Designing a nanobody against an MmcQ/YjbR family protein

A histidine on a target loop, met by several binder side chains at once, is the landmark of this site. It belongs to the MmcQ/YjbR family DNA-binding protein of Faecalibaculum rodentium, and the binder is a nanobody. Every structure and every verdict on binding here is computed rather than measured.

The target sequence: MWKKFSNYAVFRHPENGKWFALLMEPTWEELHLPGEGKTEILEVKYPANLKQELGGIPGILPAYHMNRNNWISVLADGSVPEEIIRRVLETSWQLTEK

The starting nanobody: QVQLQESGGGLVQPGGSLRLSCAASGDVSNILLVGWYRQSPGKQRELVATIDDGGDPDHVYSVKGRFTISRENAKNAWYLQMNSLKPEDTGVYYCHALVLRGPESWGQGTQVTVSS

Predicted starting complex, target first:
């Protein structure tokens, strides 16, 4: 959790400045999900044709403010296993390289 | 804070074109992403297109090939060129900005009506 970036944290490639991940604090209502208050999500590029490998994993959500065909949201509240977090970040990194 | 103001909506015949504009003021240097959304009667607001701070556009499938999001850095302005308009494109169009270290911003919306 990046508390020093209270609303967002952006992770960028050094060579081209493209961001490959965005950490956000939406409410459960903003995500159109049951729950009260805010949660944390990691927004990453993950095309629809690759999403099948993530099927059934709790905490993988439709993209927030991004095209759902090209992006996903991942709960960053500790509920998603670290290996899945690494996998989605690595995938997004590779897809956003020039 | 970032303030957004939309313009360019109106009434147009099917097959026609409109260009929506979104002008940003305030602390605009922290805008990460601008998006256009629309809300049709009786439906939830839905994303139409985004453009990030690197200038990379992304369009949802239903408008790809017909709509083009763009930006003009010198004016802190973003545009949605809408061609080949259909009645189902009718709705209120909203400009949205994701802002680093600040609240997100929405414009007030501009009405687009495509009527035969």
């Amino acid at each position: 959790m990046w508390k020093k970036f209270s609303n967002y944290a952006v992770f960028r490639h050094p060579e081209n400045g493209k961001w490959f991940a965005l950490l956000m604090e939406p409410t459960w209502e903003e995500l159109h999900l049951p729950g009260e208050g805010k949660t944390e999500i990691l927004e990453v590029k993950y095309p629809a044709n690759l999403k099948q490998e993530l099927g059934g994993i709790p905490g993988i959500l439709p993209a927030y403010h991004m095209n759902r065909n090209n992006w996903i949201s991942v709960l960053a509240d500790g509920s998603v296993p670290e290996e899945i977090i690494r996998r989605v970040l690595e995938t997004s990194w590779q897809l956003t390289e020039k | 804070q970032v303030q957004l103001q939309e313009s360019g909506g109106g009434l147009v015949q099917p097959g026609g074109s409109l260009r929506l504009s979104c002008a940003a003021s305030g602390d605009v240097s922290n805008i990460l992403l601008v998006g256009w959304y629309r809300q049709s009667p009786g439906k939830q607001r839905e994303l139409v297109a985004t453009i990030d701070d690197g200038g990379d556009p992304d369009h949802v499938y239903s408008v790809k090939g017909r709509f083009t999001i763009s930006r003009e850095n010198a004016k802190n302005a973003w545009y949605l060129q809408m061609n080949s308009l259909k009645p189902e494109d009718t709705g209120v169009y909203y400009c949205h900005a994701l802002v680093l270290r600040g609240p997100e911003s929405w414009g007030q919306g501009t009405q687009v009506t495509v009527s035969s």

Numbering runs sequentially along each chain, not by an antibody scheme. The histidine is target His65, surrounded by the binder's framework Tyr37 and by His96, Leu98 and Glu104 of CDR3, its third binding loop. CDR1 touches target Met66, while CDR2 reaches target Arg12, Lys18, Trp19, Asn67 and Asn70. Each round mutates the current lead, initially this starting design, and its mutations carry forward only if the prediction improves.

Round 1. In CDR3, Leu98 rests against target Tyr8 and His65, and Glu104 hydrogen-bonds to His65. What happens with Leu98 to Phe and Glu104 to Asp?

Prediction: The variant binds more weakly, by the model. Phe98 adds contact with target Met24, but Asp104 only grazes His65, and binder Asp56 loses its salt bridge to target Lys18. The shorter acid probably cannot reach far enough for the hydrogen bond.

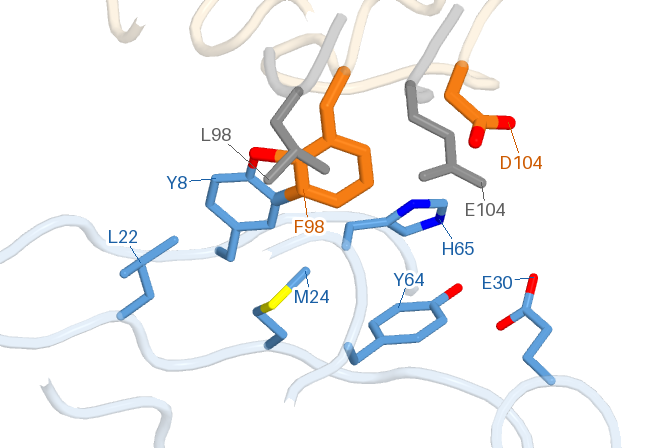
Leu98 to Phe and Glu104 to Asp, with old side chains gray, new ones orange, and target residues, including Tyr8, Met24 and His65, blue. Only one of the repeated predictions is pictured each time, with dashes for its possible hydrogen bonds; only those that persist from model to model count as bonds in the text.

Round 2. Leu33 of CDR1 lies against target Met66, and Leu100 of CDR3 against target Tyr8. How do Leu33 to Trp and Leu100 to Ile fare?

Prediction: The pair is predicted to be very harmful. Trp33 touches target Trp19 as well as Met66, but Ile100 has no lasting contact, binder Leu98 leaves His65, and the Lys18 salt bridge goes. The bulky ring may push the binder out of position.

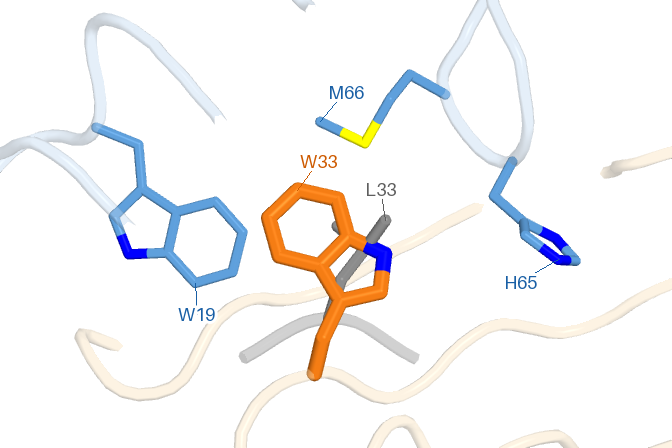
Leu33 to Trp beside target Trp19, His65 and Met66.

Round 3. In CDR3, His96 and Glu104 engage target His65, while Leu100 meets target Tyr8. What follows from His96 to Tyr, Leu100 to Phe and Glu104 to Phe?

Prediction: This design is less likely to bind, by the model. Tyr96 hydrogen-bonds to the His65 backbone, Phe100 keeps Tyr8 and bonds to it through its own backbone, and Phe104 lies against target Tyr64 and His65. These gains may not repay the loss of the Glu104 hydrogen bond, the Leu98 contact with His65 and the Lys18 salt bridge.

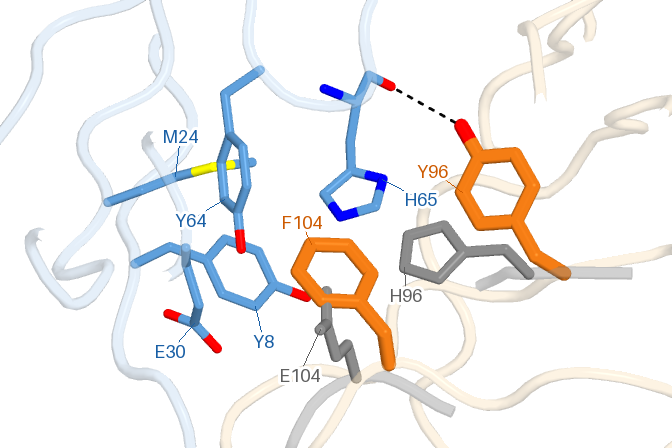
His96 to Tyr and Glu104 to Phe near target Tyr8, Tyr64 and His65.

Round 4. Binder Leu33 touches target Met66, and Asp52 of CDR2 leans on target Trp19. What about Leu33 to Pro with Asp52 to Asn?

Prediction: The variant is predicted to bind far more weakly. The model cannot place it reliably, so there are no contacts to read. Proline may distort CDR1, although the lost charge could also matter.

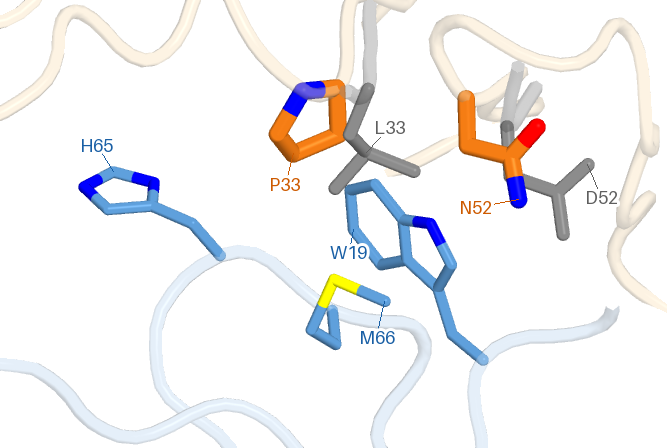
Leu33 to Pro and Asp52 to Asn with target Trp19, His65 and Met66.

Round 5. Gly102 of CDR3 has no regular partner, while binder Leu33 has target Met66. Where do Leu33 to Lys and Gly102 to Pro take us?

Prediction: Together they are predicted to be harmful. Lys33 lies along target Trp19 and Met66 and bonds to the His65 backbone, while Pro102 brushes target Ser6 and Asn7. Binder Glu104 and Trp106 gain contacts, but Leu98 leaves His65 and the Lys18 salt bridge breaks. Partly burying a charge among hydrophobic groups may cost more than it earns.

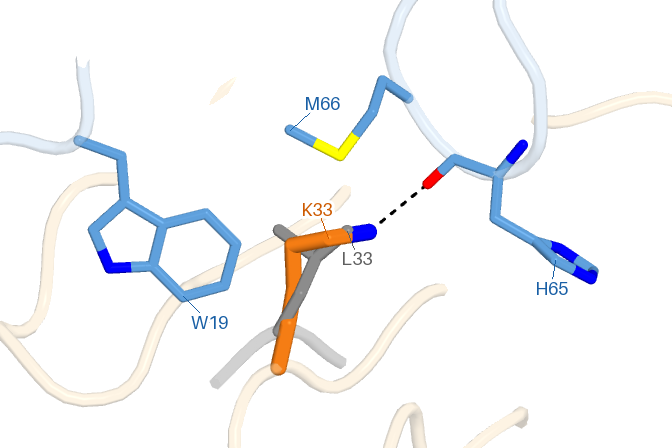
Leu33 to Lys beside target Trp19, His65 and Met66.

Round 6. Gly54 of CDR2 makes no lasting contact, and Val99 of CDR3 only grazes target Tyr8. What do Gly54 to Asn and Val99 to Ala do?

Prediction: The variant is predicted to bind more tightly and becomes the current lead, keeping both mutations. Asn54 hydrogen-bonds to the backbone of target Gly17, a plausible source of the gain, though Ala99, which skims target Ser6 and Tyr8, may contribute. Binder Leu32 gains target Trp19 and the Lys18 salt bridge disappears, but both also happen in losing rounds.

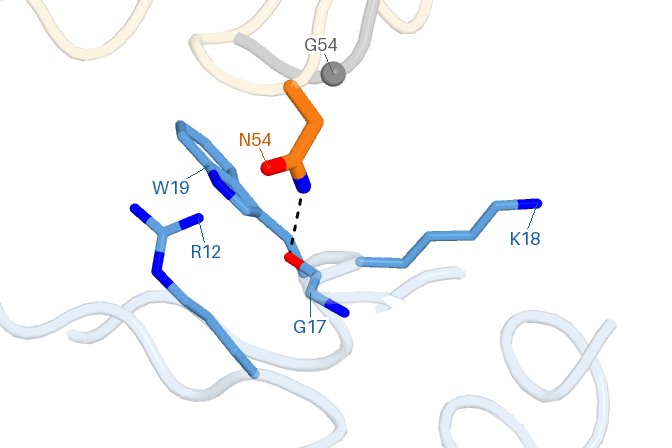
Gly54 to Asn with target Arg12, Gly17, Lys18 and Trp19.

Round 7. In the current lead, Gly55 of CDR2 has no regular partner, and the backbone of binder Gly102 now hydrogen-bonds to target Ser6. What comes of Gly55 to Asp and Gly102 to Ala?

Prediction: The pair is predicted to be harmless, but brings no gain and is not kept. Asp55 finds no partner and Ala102 still bonds to Ser6 through its backbone, so both side chains seem simply to be accommodated.

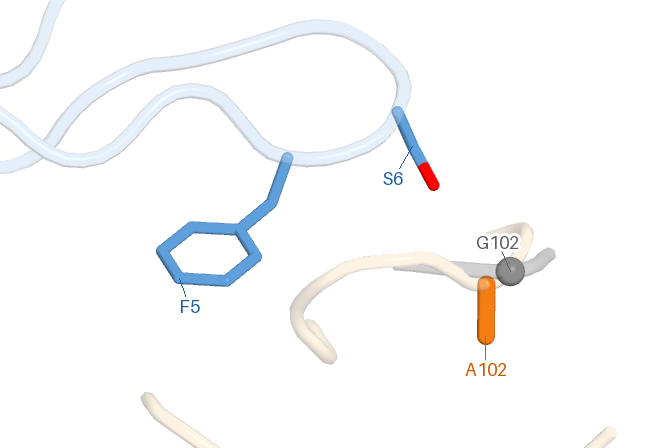
Gly102 to Ala next to target Phe5 and Ser6.

Round 8. Binder Asp52 touches target Trp19, its CDR2 neighbour Asp53 bonds to Trp19 and forms a salt bridge with target Arg12, and binder Leu100 meets Tyr8. How about Asp52 to Gly, Asp53 to Asn and Leu100 to Phe?

Prediction: By the model, the result is less likely to bind. Asn53 holds Arg12 by a hydrogen bond alone, and Gly52 and Phe100 make only glancing contact. Binder Asn54 settles against Trp19, while Leu32 leaves target Val10 and Trp19. Lost charge pairing and thinner packing are both plausible causes.

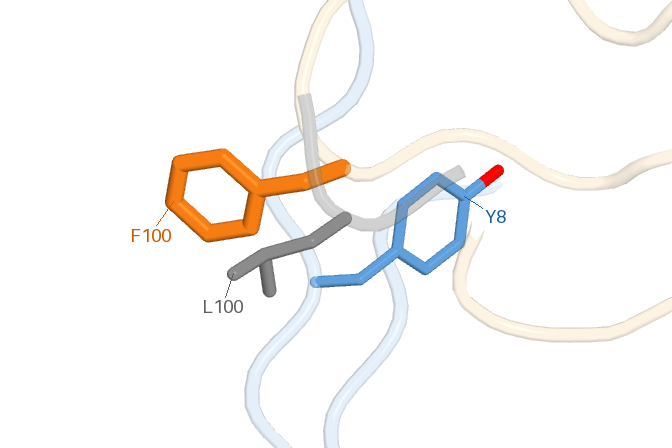
Leu100 to Phe beside target Tyr8.

Round 9. Binder Leu98 now nestles among target Tyr8, Met24 and His65, and Pro103 of CDR3 brushes target Lys4. What should we expect from Leu98 to His and Pro103 to Thr?

Prediction: The design is predicted to bind more weakly. Neither new residue stays in contact, and binder Leu32 loses target Tyr8 and Val10. Polar histidine probably suits this largely hydrophobic patch poorly, and removing proline may loosen the loop.

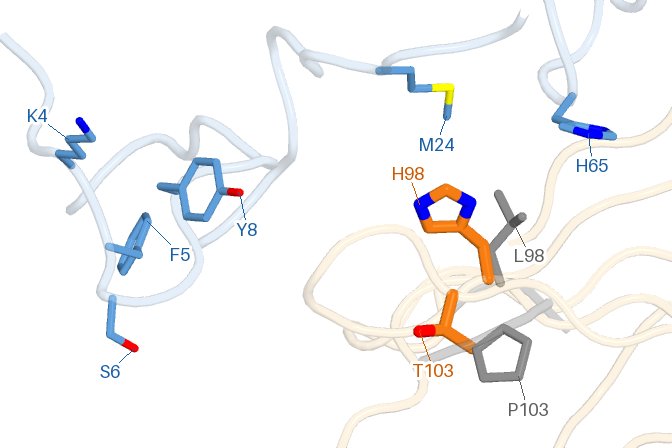
Leu98 to His and Pro103 to Thr near target Lys4, Tyr8, Met24 and His65.

Round 10. Leu32 of CDR1 spans target Tyr8, Val10 and Trp19, while binder Pro103 just reaches Lys4. What is the effect of Leu32 to Val and Pro103 to Ile?

Prediction: These mutations are predicted to be harmful. Val32 keeps Val10 and Trp19 but misses Tyr8, Ile103 has no stable partner, and binder Leu98 slips off His65. A shorter side chain and a less rigid CDR3 may each loosen the fit.

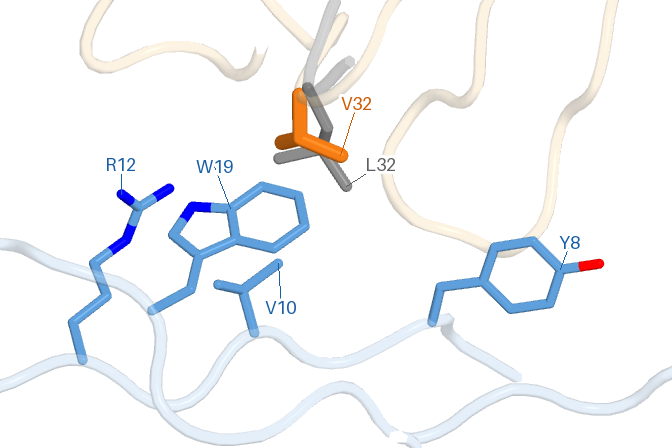
Leu32 to Val among target Tyr8, Val10, Arg12 and Trp19.

Round 11. Asp56 of CDR2 grazes target Lys18, binder Leu100 meets Tyr8, and binder Glu104 bonds to His65 while close to another acid, target Glu30. What if we make Asp56 to Asn, Leu100 to Trp and Glu104 to Arg?

Prediction: The variant is far less likely to bind, by the model, and has no dependable position on the target. Arginine might seem a natural partner for Glu30, but it cannot accept a hydrogen bond from His65 as glutamate can. That, or the bulk of Trp100, could be responsible.

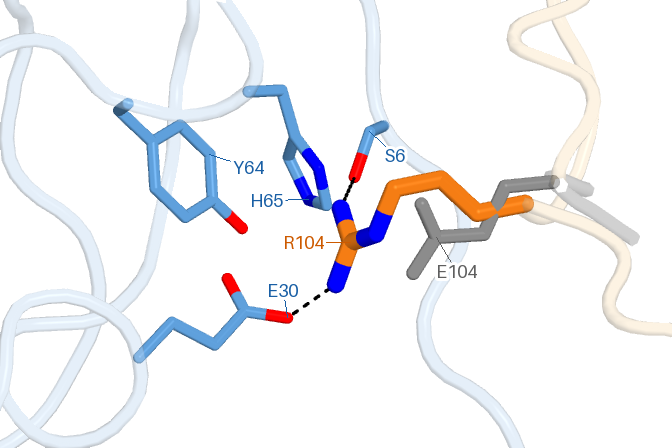
Glu104 to Arg with target Glu30, Tyr64 and His65.

Round 12. In CDR2, Asp58 hydrogen-bonds to target Asn67, Asn70 and Trp71, and the His59 backbone bonds to Asn67. Binder Leu98 touches target Tyr8, Met24 and His65. How do Asp58 to Thr, His59 to Val and Leu98 to Lys turn out?

Prediction: The set is predicted to be very harmful, and no convincing complex emerges. Threonine probably cannot reproduce the aspartate's network, and lysine brings a charge into a greasy patch.

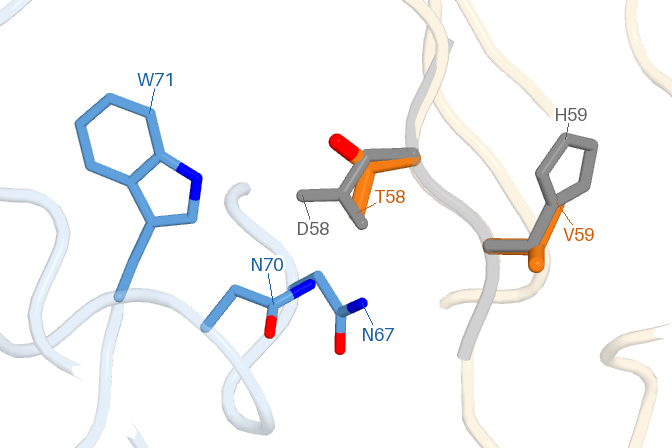
Asp58 to Thr and His59 to Val, laid onto the earlier design's pose, by target Asn67, Asn70 and Trp71.

Round 13. Binder Leu32, Leu98 and Leu100 all touch target Tyr8, with Leu32 also on Val10 and Trp19, and Leu98 on Met24 and His65. What results from Leu32 to Trp, Leu98 to Thr and Leu100 to Ser?

Prediction: This nanobody is predicted to bind much more weakly, and its placement is uncertain. The small polar residues may strip away hydrophobic cover, while tryptophan may crowd its neighbours.

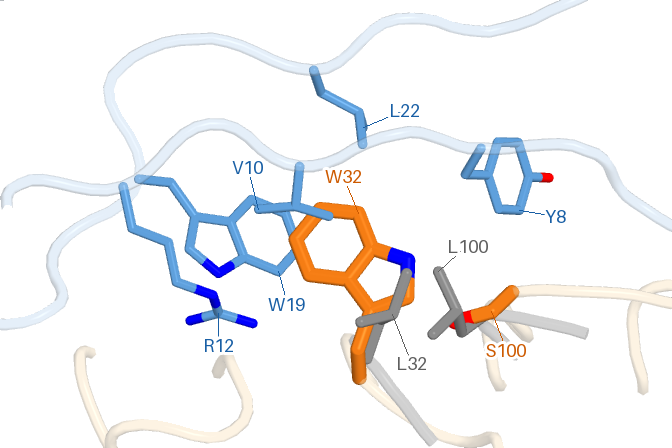
Leu32 to Trp and Leu100 to Ser, overlaid on the earlier design's pose, near target Tyr8, Val10 and Trp19.

Round 14. Binder Asp53 engages target Arg12 and Trp19, and binder Glu104 bonds to target His65. What happens with Asp53 to Tyr and Glu104 to Thr?

Prediction: Binding is far less likely, by the model, which settles on no clear arrangement. The mutations probably remove polar anchors from two separate loops at once.

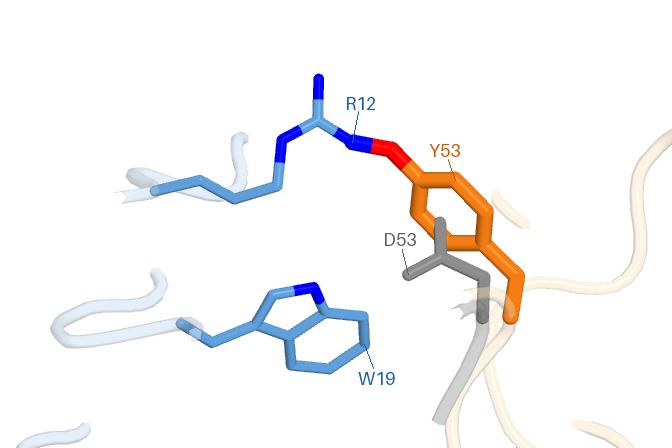
Asp53 to Tyr beside target Arg12 and Trp19.

Round 15. Val28 of CDR1 has no regular partner, binder Leu100 rests on target Tyr8, and the Gly102 backbone bonds to target Ser6. How do Val28 to Thr, Leu100 to Arg and Gly102 to Ser fare?

Prediction: The trio is predicted to be helpful, and all three enter the current lead. Thr28 has no stable contact, Arg100 sits near the like charge of target Arg12, Ser102 only skims Ser6 and Tyr8, and binder Leu32 loses Tyr8. These contacts do not explain the gain.

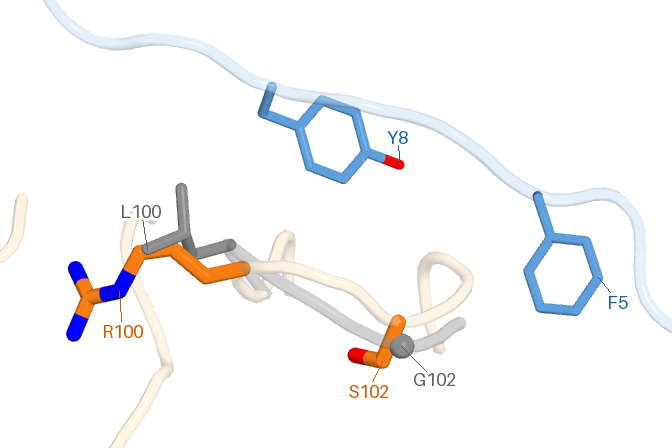
Leu100 to Arg and Gly102 to Ser with target Phe5 and Tyr8.

Round 16. Binder His96 leans on target His65, Glu104 bonds to it, and Ser102 brushes target Ser6 and Tyr8. What follows from His96 to Leu, Ser102 to Val and Glu104 to Met?

Prediction: The variant is predicted to bind far more weakly. Leu96 and Met104 both touch His65, Met104 also reaches Tyr8, and Val102 loses contact. Nonpolar packing seems a poor substitute for polar partners around this histidine.

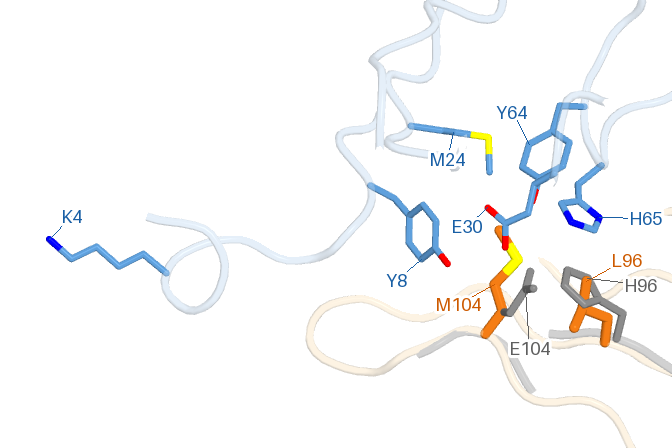
His96 to Leu and Glu104 to Met near target Tyr8, Glu30 and His65.

Round 17. Binder Leu32 covers target Val10 and Trp19, Leu33 covers Trp19 and Met66, and Ser102 grazes Ser6 and Tyr8. What about Leu32 to Ser, Leu33 to Asn and Ser102 to Ile?

Prediction: The combination is predicted to be very harmful, leaving no trustworthy complex. Making both leucines polar probably dissolves the hydrophobic contact around Trp19.

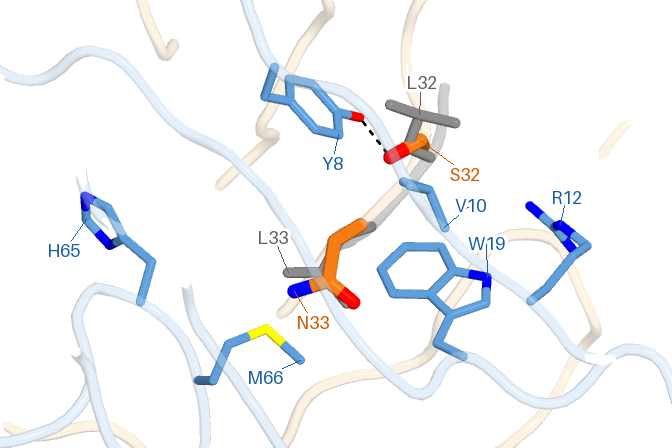
Leu32 to Ser and Leu33 to Asn among target Val10, Trp19 and Met66.

The best design overall is the one from round 15, carrying Val28 to Thr, Gly54 to Asn, Val99 to Ala, Leu100 to Arg and Gly102 to Ser. It is predicted to bind far more tightly than the start, with moderate confidence in the modelled interface.

Its sequence: QVQLQESGGGLVQPGGSLRLSCAASGDTSNILLVGWYRQSPGKQRELVATIDDNGDPDHVYSVKGRFTISRENAKNAWYLQMNSLKPEDTGVYYCHALARRSPESWGQGTQVTVSS

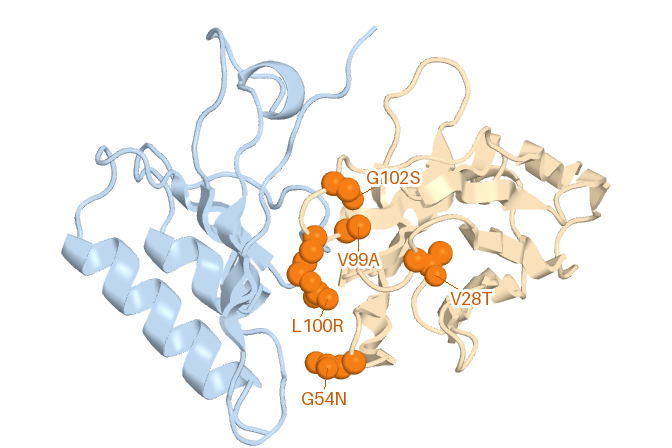
The whole final complex, target pale blue and binder pale orange, with side chains that differ from the start as orange spheres.

So what does this target want? Mutations always come in groups here, so lessons about single positions are inferences. The predictions favor polar partners for target His65, namely binder Tyr37, His96 and Glu104, even with target Glu30 nearby. They favor leucines at binder positions 32, 33 and 98, over the surface formed by target Tyr8, Val10, Trp19 and Met66. In CDR2 they favor Asp53 facing target Arg12, Asn54 reaching the target Gly17 backbone, and Asp58 bonding to target Asn67 and Asn70.

Binder positions 55, 100 and 102 allow some change, and the salt bridge to target Lys18 appears dispensable. The predictions argue against replacing the anchoring acids, or trading the central leucines for polar, charged or bulky aromatic residues, even when the trade adds contacts.